Redesigning a minibinder against the ascorbate EIIA protein of Lacticaseibacillus zeae

Our target is the EIIA component of the ascorbate-specific PTS system from Lacticaseibacillus zeae, shown here as one chain, possibly a single domain: MLGELVTPEMVQLTDRKMNWKEAIRFAAQPLKNFGFIESRYIDAMIEEVEQYGAFIHIGKGIAMPHARPEDGALKVGISILKVANPVLLLGQKEHAVTFFICLSAIDDTTHLKVLAELATFLSDEPSLNRLLAAKSKDEIISLLSRGGD

The binder is a 65-residue minibinder, and it starts from this sequence: MRRRRKLFMLLIVRFAKGTTLEERIEAIRDYVRRRYGKNFKEIDVKLAYSKGDFELYIVELVPRQ

Folding the sequences together gives this model.
Amino acid sequence: MLGELVTPEMVQLTDRKMNWKEAIRFAAQPLKNFGFIESRYIDAMIEEVEQYGAFIHIGKGIAMPHARPEDGALKVGISILKVANPVLLLGQKEHAVTFFICLSAIDDTTHLKVLAELATFLSDEPSLNRLLAAKSKDEIISLLSRGGD
Amino acid sequence: MRRRRKLFMLLIVRFAKGTTLEERIEAIRDYVRRRYGKNFKEIDVKLAYSKGDFELYIVELVPRQ
Repeated sequence: MLGELVTPEMVQLTDRKMNWKEAIRFAAQPLKNFGFIESRYIDAMIEEVEQYGAFIHIGKGIAMPHARPEDGALKVGISILKVANPVLLLGQKEHAVTFFICLSAIDDTTHLKVLAELATFLSDEPSLNRLLAAKSKDEIISLLSRGGD
Repeated sequence: MRRRRKLFMLLIVRFAKGTTLEERIEAIRDYVRRRYGKNFKEIDVKLAYSKGDFELYIVELVPRQ
């Protein structure tokens, strides 16, 4: 499932310096462009961080932006952004992020299935370290597709 | 009818030897409750994966409406 969701158009790398709102919008843009989410879903992701804090920071410099399905998720999808310049969620140093994994899912069951696959991949330390060190979209796709093999 | 949709946290932790799973789950729930509890009426913690001394937890969060 994970490897099927990560396509070349969903993966971006940039050296642009961005604040955390800009980074979330940038990371989610492929999902919007290809009809997986409405623009209000991106707004909801940002509003949830403002309201609830940096709960999307899952550790190791990885953030997992998502919103509720009713906030505009149309299809199950993943988009990925790796930034060369760390982004501080809410401007907070303890929430420095270099890797964004945006999730859209049409219901809670699908969310849990995608989360379980991510959990399995991220729990393998060599795989995680290779992902964090990746320098090209092809490398990112290859790593995540092998987990979905 | 869409009032009970959930948000999720994913937490990777290294556990201290000599604790039970129930103790670790309660510790994570307490941490989440202290930091985020004003905004969520339900906080549910589940162990999703364990390998070596690393554990990965999924935390399901139901926002207040």

Now the site. On the target, one helix carries H111, L112, L115, A116, L118, A119, T120, L122 and S123, a largely oily face with a few polar groups. Beside it are I58 and M64 in loops and L103 in a strand. Further along come Q51, Y52 and F55, then a more polar stretch with H66, R68, E70 and D71. The protein belongs to a bacterial system that takes up ascorbate and phosphorylates it on the way in.

Everything that follows, structures and outcomes alike, is computed rather than measured, so read each statement about binding as a forecast. Each mutant is compared with the baseline, meaning the best design so far. At the outset that is the starting sequence, for which the model finds no dependable placement on the target.

1. The first mutant carries four replacements: R4S and K6R in the binder's N-terminal loop, M9V and I12V in its first strand. It is less likely to bind than the baseline, by the model. R4S removes a positive charge, K6R keeps one, and the two valines are smaller oily side chains. Neither design has a trustworthy pose, so contacts cannot tell us why. The starting sequence stays the baseline.

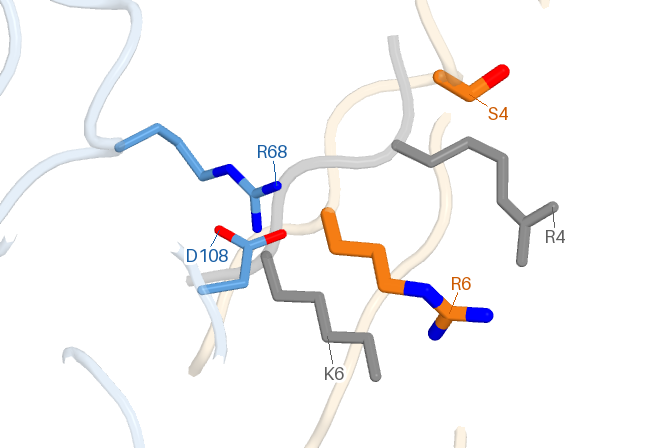
Close-up of K6R and R4S, with the old side chains gray, the new ones orange and the target's R68 and D108 blue. Only one of the repeated predictions is pictured each time, with dashes for its possible hydrogen bonds; the text counts only contacts that most of the models share.

2. Next come L10D in strand 1, Y36E in helix 1, and E60F and L61N in strand 3. Predicted affinity falls, and the baseline is unchanged. Three of these replacements put a charged or polar side chain where an oily or aromatic one was, while E60F does the reverse. Again there is no reliable pose before or after, so the four effects cannot be separated.

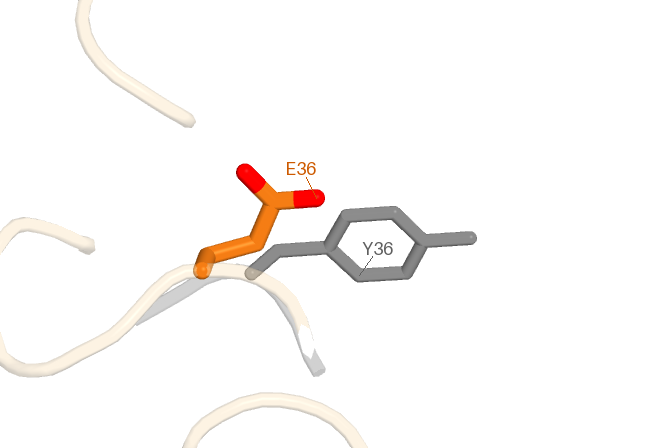
Close-up of Y36E, with the old binder laid onto the new pose and no target residue close enough to be drawn.

3. Here there is a single replacement, F8E in strand 1, an aromatic ring exchanged for a negative charge. Predicted affinity stays about level, and the baseline is kept. Without a dependable pose on either side, all we can say is that this sequence tolerates the exchange, in the model's view.

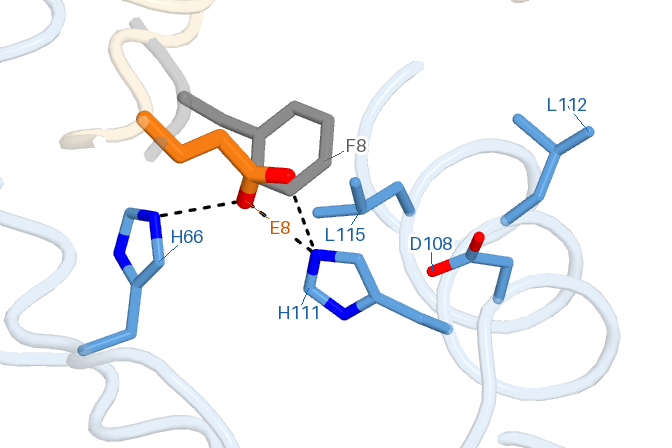
Close-up of F8E, with the target's H66, D108, H111, L112 and L115.

4. This mutant changes two strand 1 positions, L10F and I12F. It is more likely to bind, by the model, and becomes the new baseline with both phenylalanines. A confident pose now appears. The binder's F10 lies against M64, H66 and L115 of the target, and F12 nestles among I58, M64, A119 and L122. A likely reason is that large oily rings cover this mostly oily surface well, though the pair is not separated here.

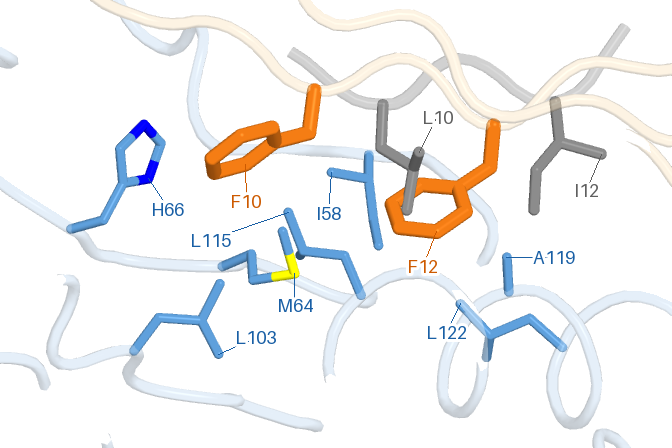
Close-up of L10F and I12F, with the target's I58, M64, H66, L103, L115, A119 and L122.

5. Four replacements arrive together: K6L in the loop, L7W in strand 1, and L56M and P63W in strand 3. The mutant is less likely to bind, by the model, so the baseline stays. In the baseline, K6 uses its backbone to hydrogen-bond R68, L7 sits against E48, Y52 and F55, L56 meets L115, and P63 rests on Y52. The confident pose is lost in the mutant. Two bulky tryptophans may be hard to fit here, but nothing isolates them.

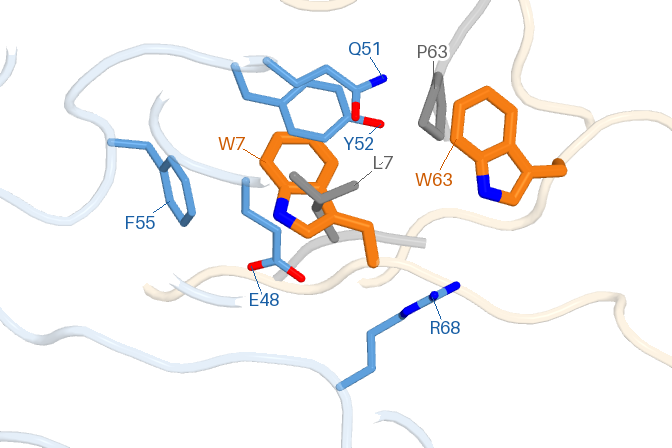
Close-up of L7W and P63W, with the target's E48, Q51, Y52, F55 and R68.

6. Now two replacements in strand 3, F54H and I58Y. Predicted affinity falls, and the baseline holds. Before the change, F54 covers A119, L122 and S123, while I58 makes only slight contact with L112 and L115. Afterwards no confident pose remains. Both new side chains are more polar than the old ones, which plausibly suits this oily stretch of helix less well. Which replacement matters more is open.

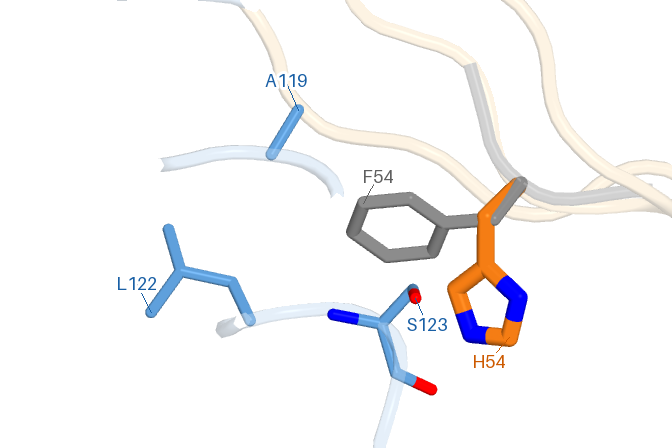
Close-up of F54H, with the variant laid onto the earlier design's pose and the target's A119, L122 and S123.

7. A single replacement again: L61A, near the end of strand 3. Predicted affinity rises, and A61 joins the baseline. The old leucine has no steady contact with the target, and the new alanine only grazes Y52. Elsewhere, the binder's R5 gains contact with A44 and E47, including a salt bridge to E47, while L7 loses E48 and both N39 and P63 lose Y52. These mixed shifts do not clearly explain the gain.

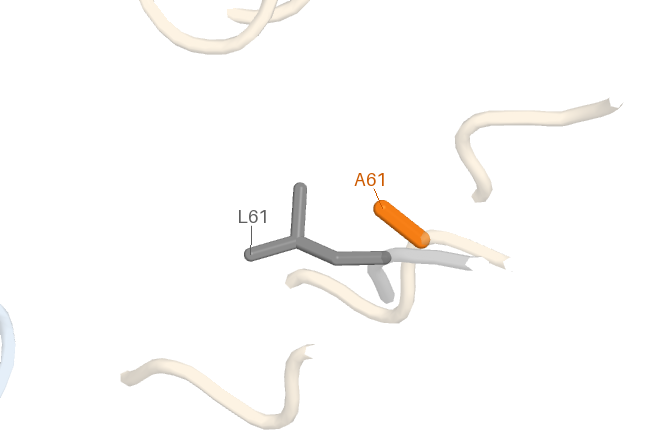
Close-up of L61A, with no target residue close enough to be drawn.

8. This mutant pairs R5H in the loop with F8Q in strand 1. Predicted affinity is essentially unchanged, so the baseline stays. R5 had salt bridges to E47 and D71 and backbone hydrogen bonds to Q51 and Y52; H5 instead rests on R68 and E70. F8 had packed around H66, A67, R68 and H111, whereas Q8 keeps only a backbone hydrogen bond to H66. Those are sizeable losses for a level result. Regained contacts from L7 to E48 and N39 to Y52 may offset part of them.

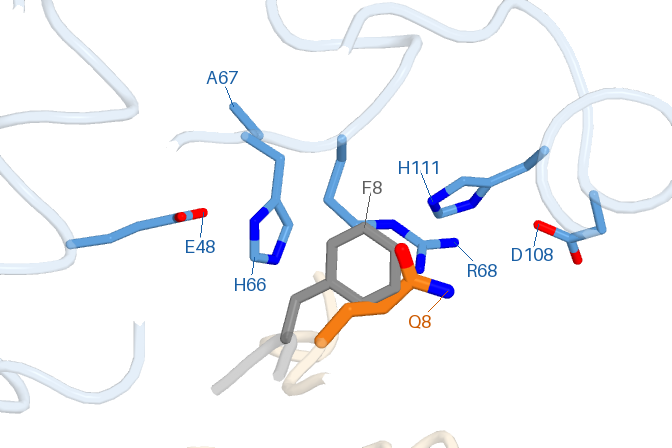
Close-up of F8Q, with the target's E48, H66, A67, R68, D108 and H111.

9. Position 8 returns with F8E, alongside N39Y in helix 1. The model now rates the mutant more likely to bind, and both replacements enter the baseline. E8 gives up the phenylalanine's contacts with A67 and R68, but keeps its backbone hydrogen bond to H66 and adds a hydrogen bond to H111. Y39 settles on Y52, where N39 had no steady partner. An aromatic ring beside Y52 is a plausible help. R5 loses its salt bridge to E47, and the two replacements are not told apart.

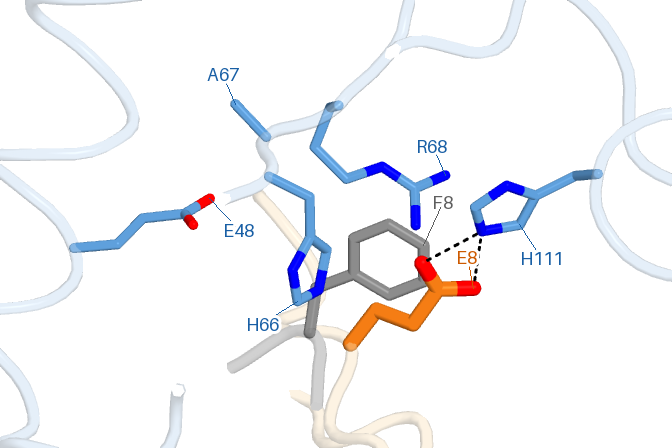
Close-up of F8E, with the target's E48, H66, A67, R68 and H111.

10. The next pair is F40L, in a loop, and I58M, in strand 3. The mutant is far less likely to bind, by the model, and the baseline is retained. Yet the contacts look similar: L40 still lies on Y52, as F40 did, and M58 touches L112 where I58 touched L115. E8 even gains a salt bridge to R68, while F10 loses L103. The contacts do not account for so large a drop.

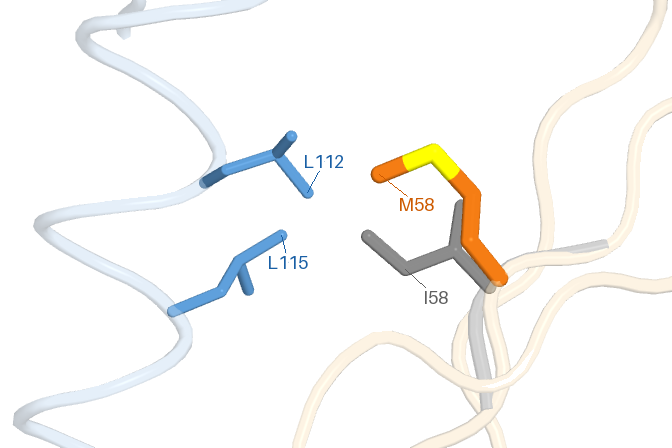
Close-up of I58M, with the target's L112 and L115.

11. Two strand 1 positions change here, L7F and F12S. Predicted affinity falls steeply, and the baseline stays. L7 had packed on E48, Y52 and F55, and F12 on I58, M64, A119 and L122. With F7 and S12 there is no confident pose at all. Serine is small and polar, so it probably cannot fill the oily space that F12 occupied, though L7F may contribute too.

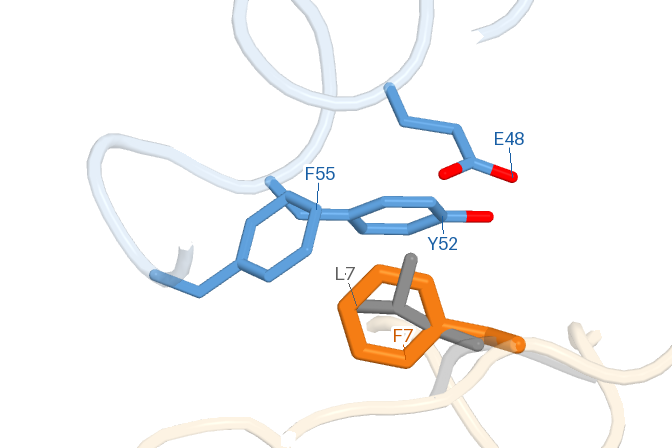
Close-up of L7F, with the target's E48, Y52 and F55.

12. This mutant combines K6Q in the loop with Y49L in strand 2. It is far less likely to bind, by the model, and neither replacement is kept. Residue 6 grazes R68 both before and after. Y49 sits against A116, A119 and T120 and hydrogen-bonds T120; L49 keeps the two alanines but loses T120. Leucine has no hydroxyl to make that bond, which may be part of the cost.

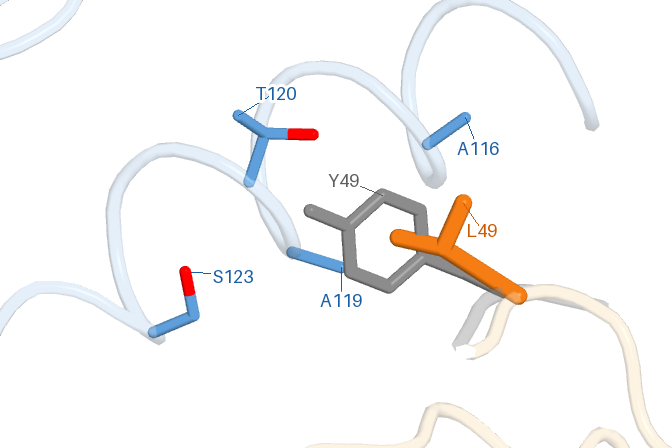
Close-up of Y49L, with the target's A116, A119, T120 and S123.

13. Four strand 1 replacements come at once: L7Q, E8K, F10Y and F12E. Predicted affinity drops sharply, and the baseline is unchanged. The binder takes up a different pose. Q7 and E12 have no steady contact, K8 merely brushes D108, and Y10 merely brushes L112. Gone are the packing of F10 on M64, H66, L103 and L115 and that of F12 on its oily neighbors. More polar and charged side chains probably suit that surface poorly, but no single replacement can be blamed.

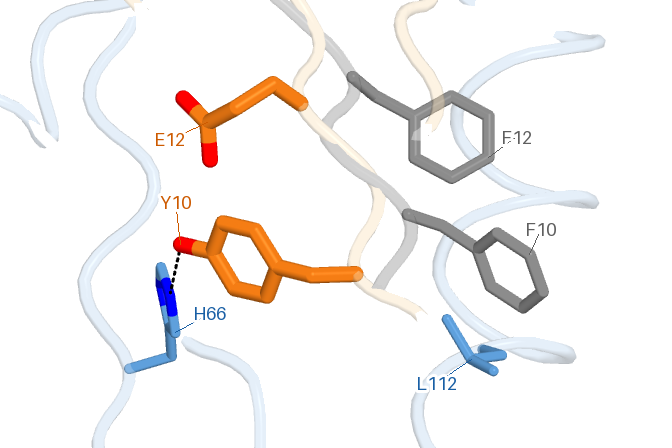
Close-up of F10Y and F12E, with the old binder laid onto the new pose and the target's H66 and L112.

14. Another set of four: L7M, E8H and F12S in strand 1, with F54Y in strand 3. The mutant is far less likely to bind, by the model, and the baseline stands. No confident pose survives, so the contacts of L7, of E8 with H66 and H111, and of F12 and F54 around A119 and L122 are all lost. S12 again swaps a large oily ring for a small polar group, a plausible contributor among four changes.

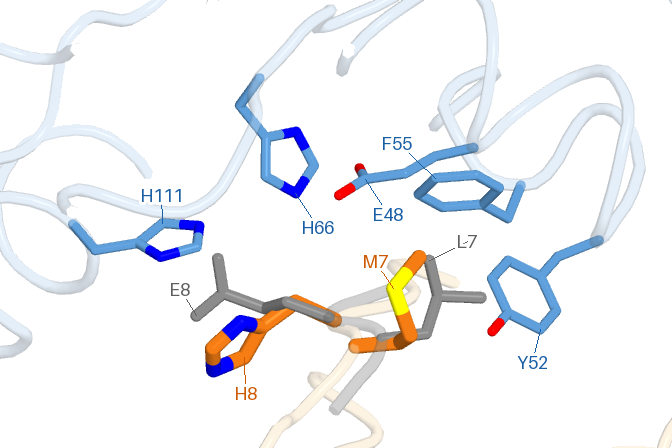
Close-up of E8H and L7M, with the target's E48, Y52, F55, H66 and H111.

15. This mutant takes L7V and L11F in strand 1, F15R in a loop, and R34E in helix 1. Predicted affinity rises, and all four replacements join the baseline. V7 still packs on Y52 and F55 but lets go of E48. Positions 11, 15 and 34 have no steady target contact, before or after. T120 is now touched by K51 instead of packing against Y49. Such small shifts do not explain the gain.

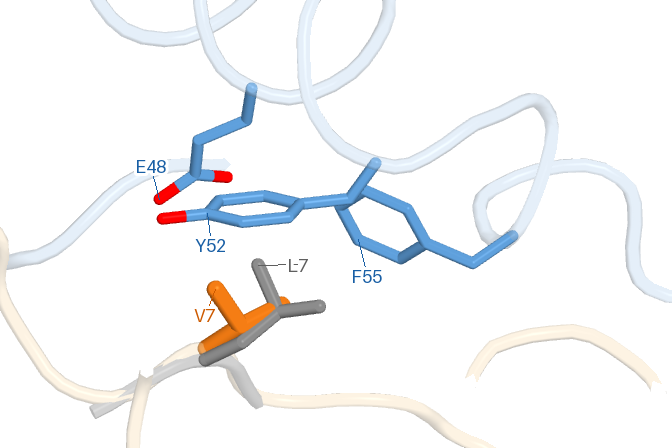
Close-up of L7V, with the target's E48, Y52 and F55.

16. Here K6R in the loop joins F12E in strand 1. The mutant is far less likely to bind, by the model, and the baseline stays. R6 grazes R68 just as K6 did. E12 reaches L122 and S123 and hydrogen-bonds the backbone of S123, but loses I58, M64 and A119. A negative charge among oily side chains is probably costly, and the new hydrogen bond does not rescue the prediction.

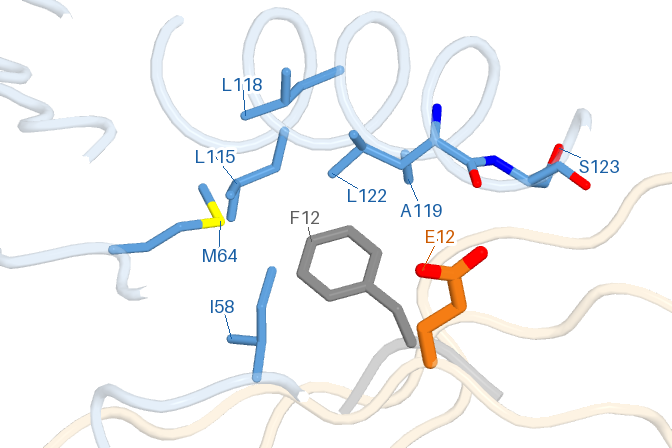
Close-up of F12E, with the target's I58, M64, L115, L118, A119, L122 and S123.

17. Last, F12N alone. Predicted affinity falls, and the baseline is kept. N12 hydrogen-bonds the backbone of A119 and also S123, and it still touches A119, but contact with I58, M64 and L122 disappears. R14 also loses its hydrogen bond to the backbone of S123. Because nothing else in the sequence changes, this drop belongs to position 12: here, too, polar bonds seem not to repay the lost oily contact.

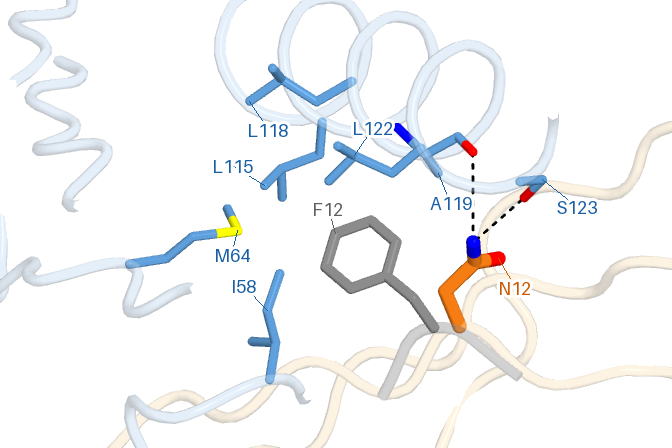
Close-up of F12N, with the target's I58, M64, L115, L118, A119, L122 and S123.

The overall best is therefore mutant 15, which the model rates far more likely to bind than the starting design: MRRRRKVEMFFFVRRAKGTTLEERIEAIRDYVRERYGKYFKEIDVKLAYSKGDFELYIVEAVPRQ

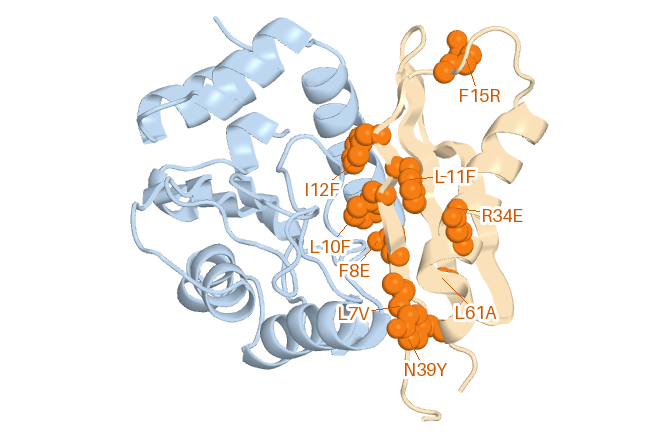
The whole final complex, with the target pale blue, the binder pale orange and the side chains that differ from the start shown as orange spheres.

So what does this target want from a binder? At its oily helix and the loops beside it, the predictions favor large oily side chains. Position 12 is the clearest case: phenylalanine fills the space between I58, M64, A119 and L122, and asparagine alone lowers the prediction. Serine and glutamate appear only in mutants that fare far worse, always with other changes. F10, next to M64, H66, L103 and L115, and F54, on A119, L122 and S123, look like partners in the same job, though neither is tested alone.

Around Y52 and F55, the predictions favor a modest oily side chain at position 7, where valine is the current choice, with Y36, Y39 and F40 supplying aromatic cover. Tryptophan, phenylalanine, glutamine and methionine at position 7 all sit in weaker mutants, but never by themselves.

At the polar edge, charge has a place. R5 pairs with D71, E60 pairs with R68, and E8 hydrogen-bonds H111. Position 8 appears forgiving, since glutamate alone changes little in the starting design. Y49 is worth keeping for its hydrogen bond to T120, with the caution that its only replacement came alongside K6Q.

What to avoid, then, is putting small polar or charged groups into the oily center, even when they find new hydrogen bonds there. And some results, such as the gain from L61A, remain unexplained by contacts, so positions away from the interface deserve testing too.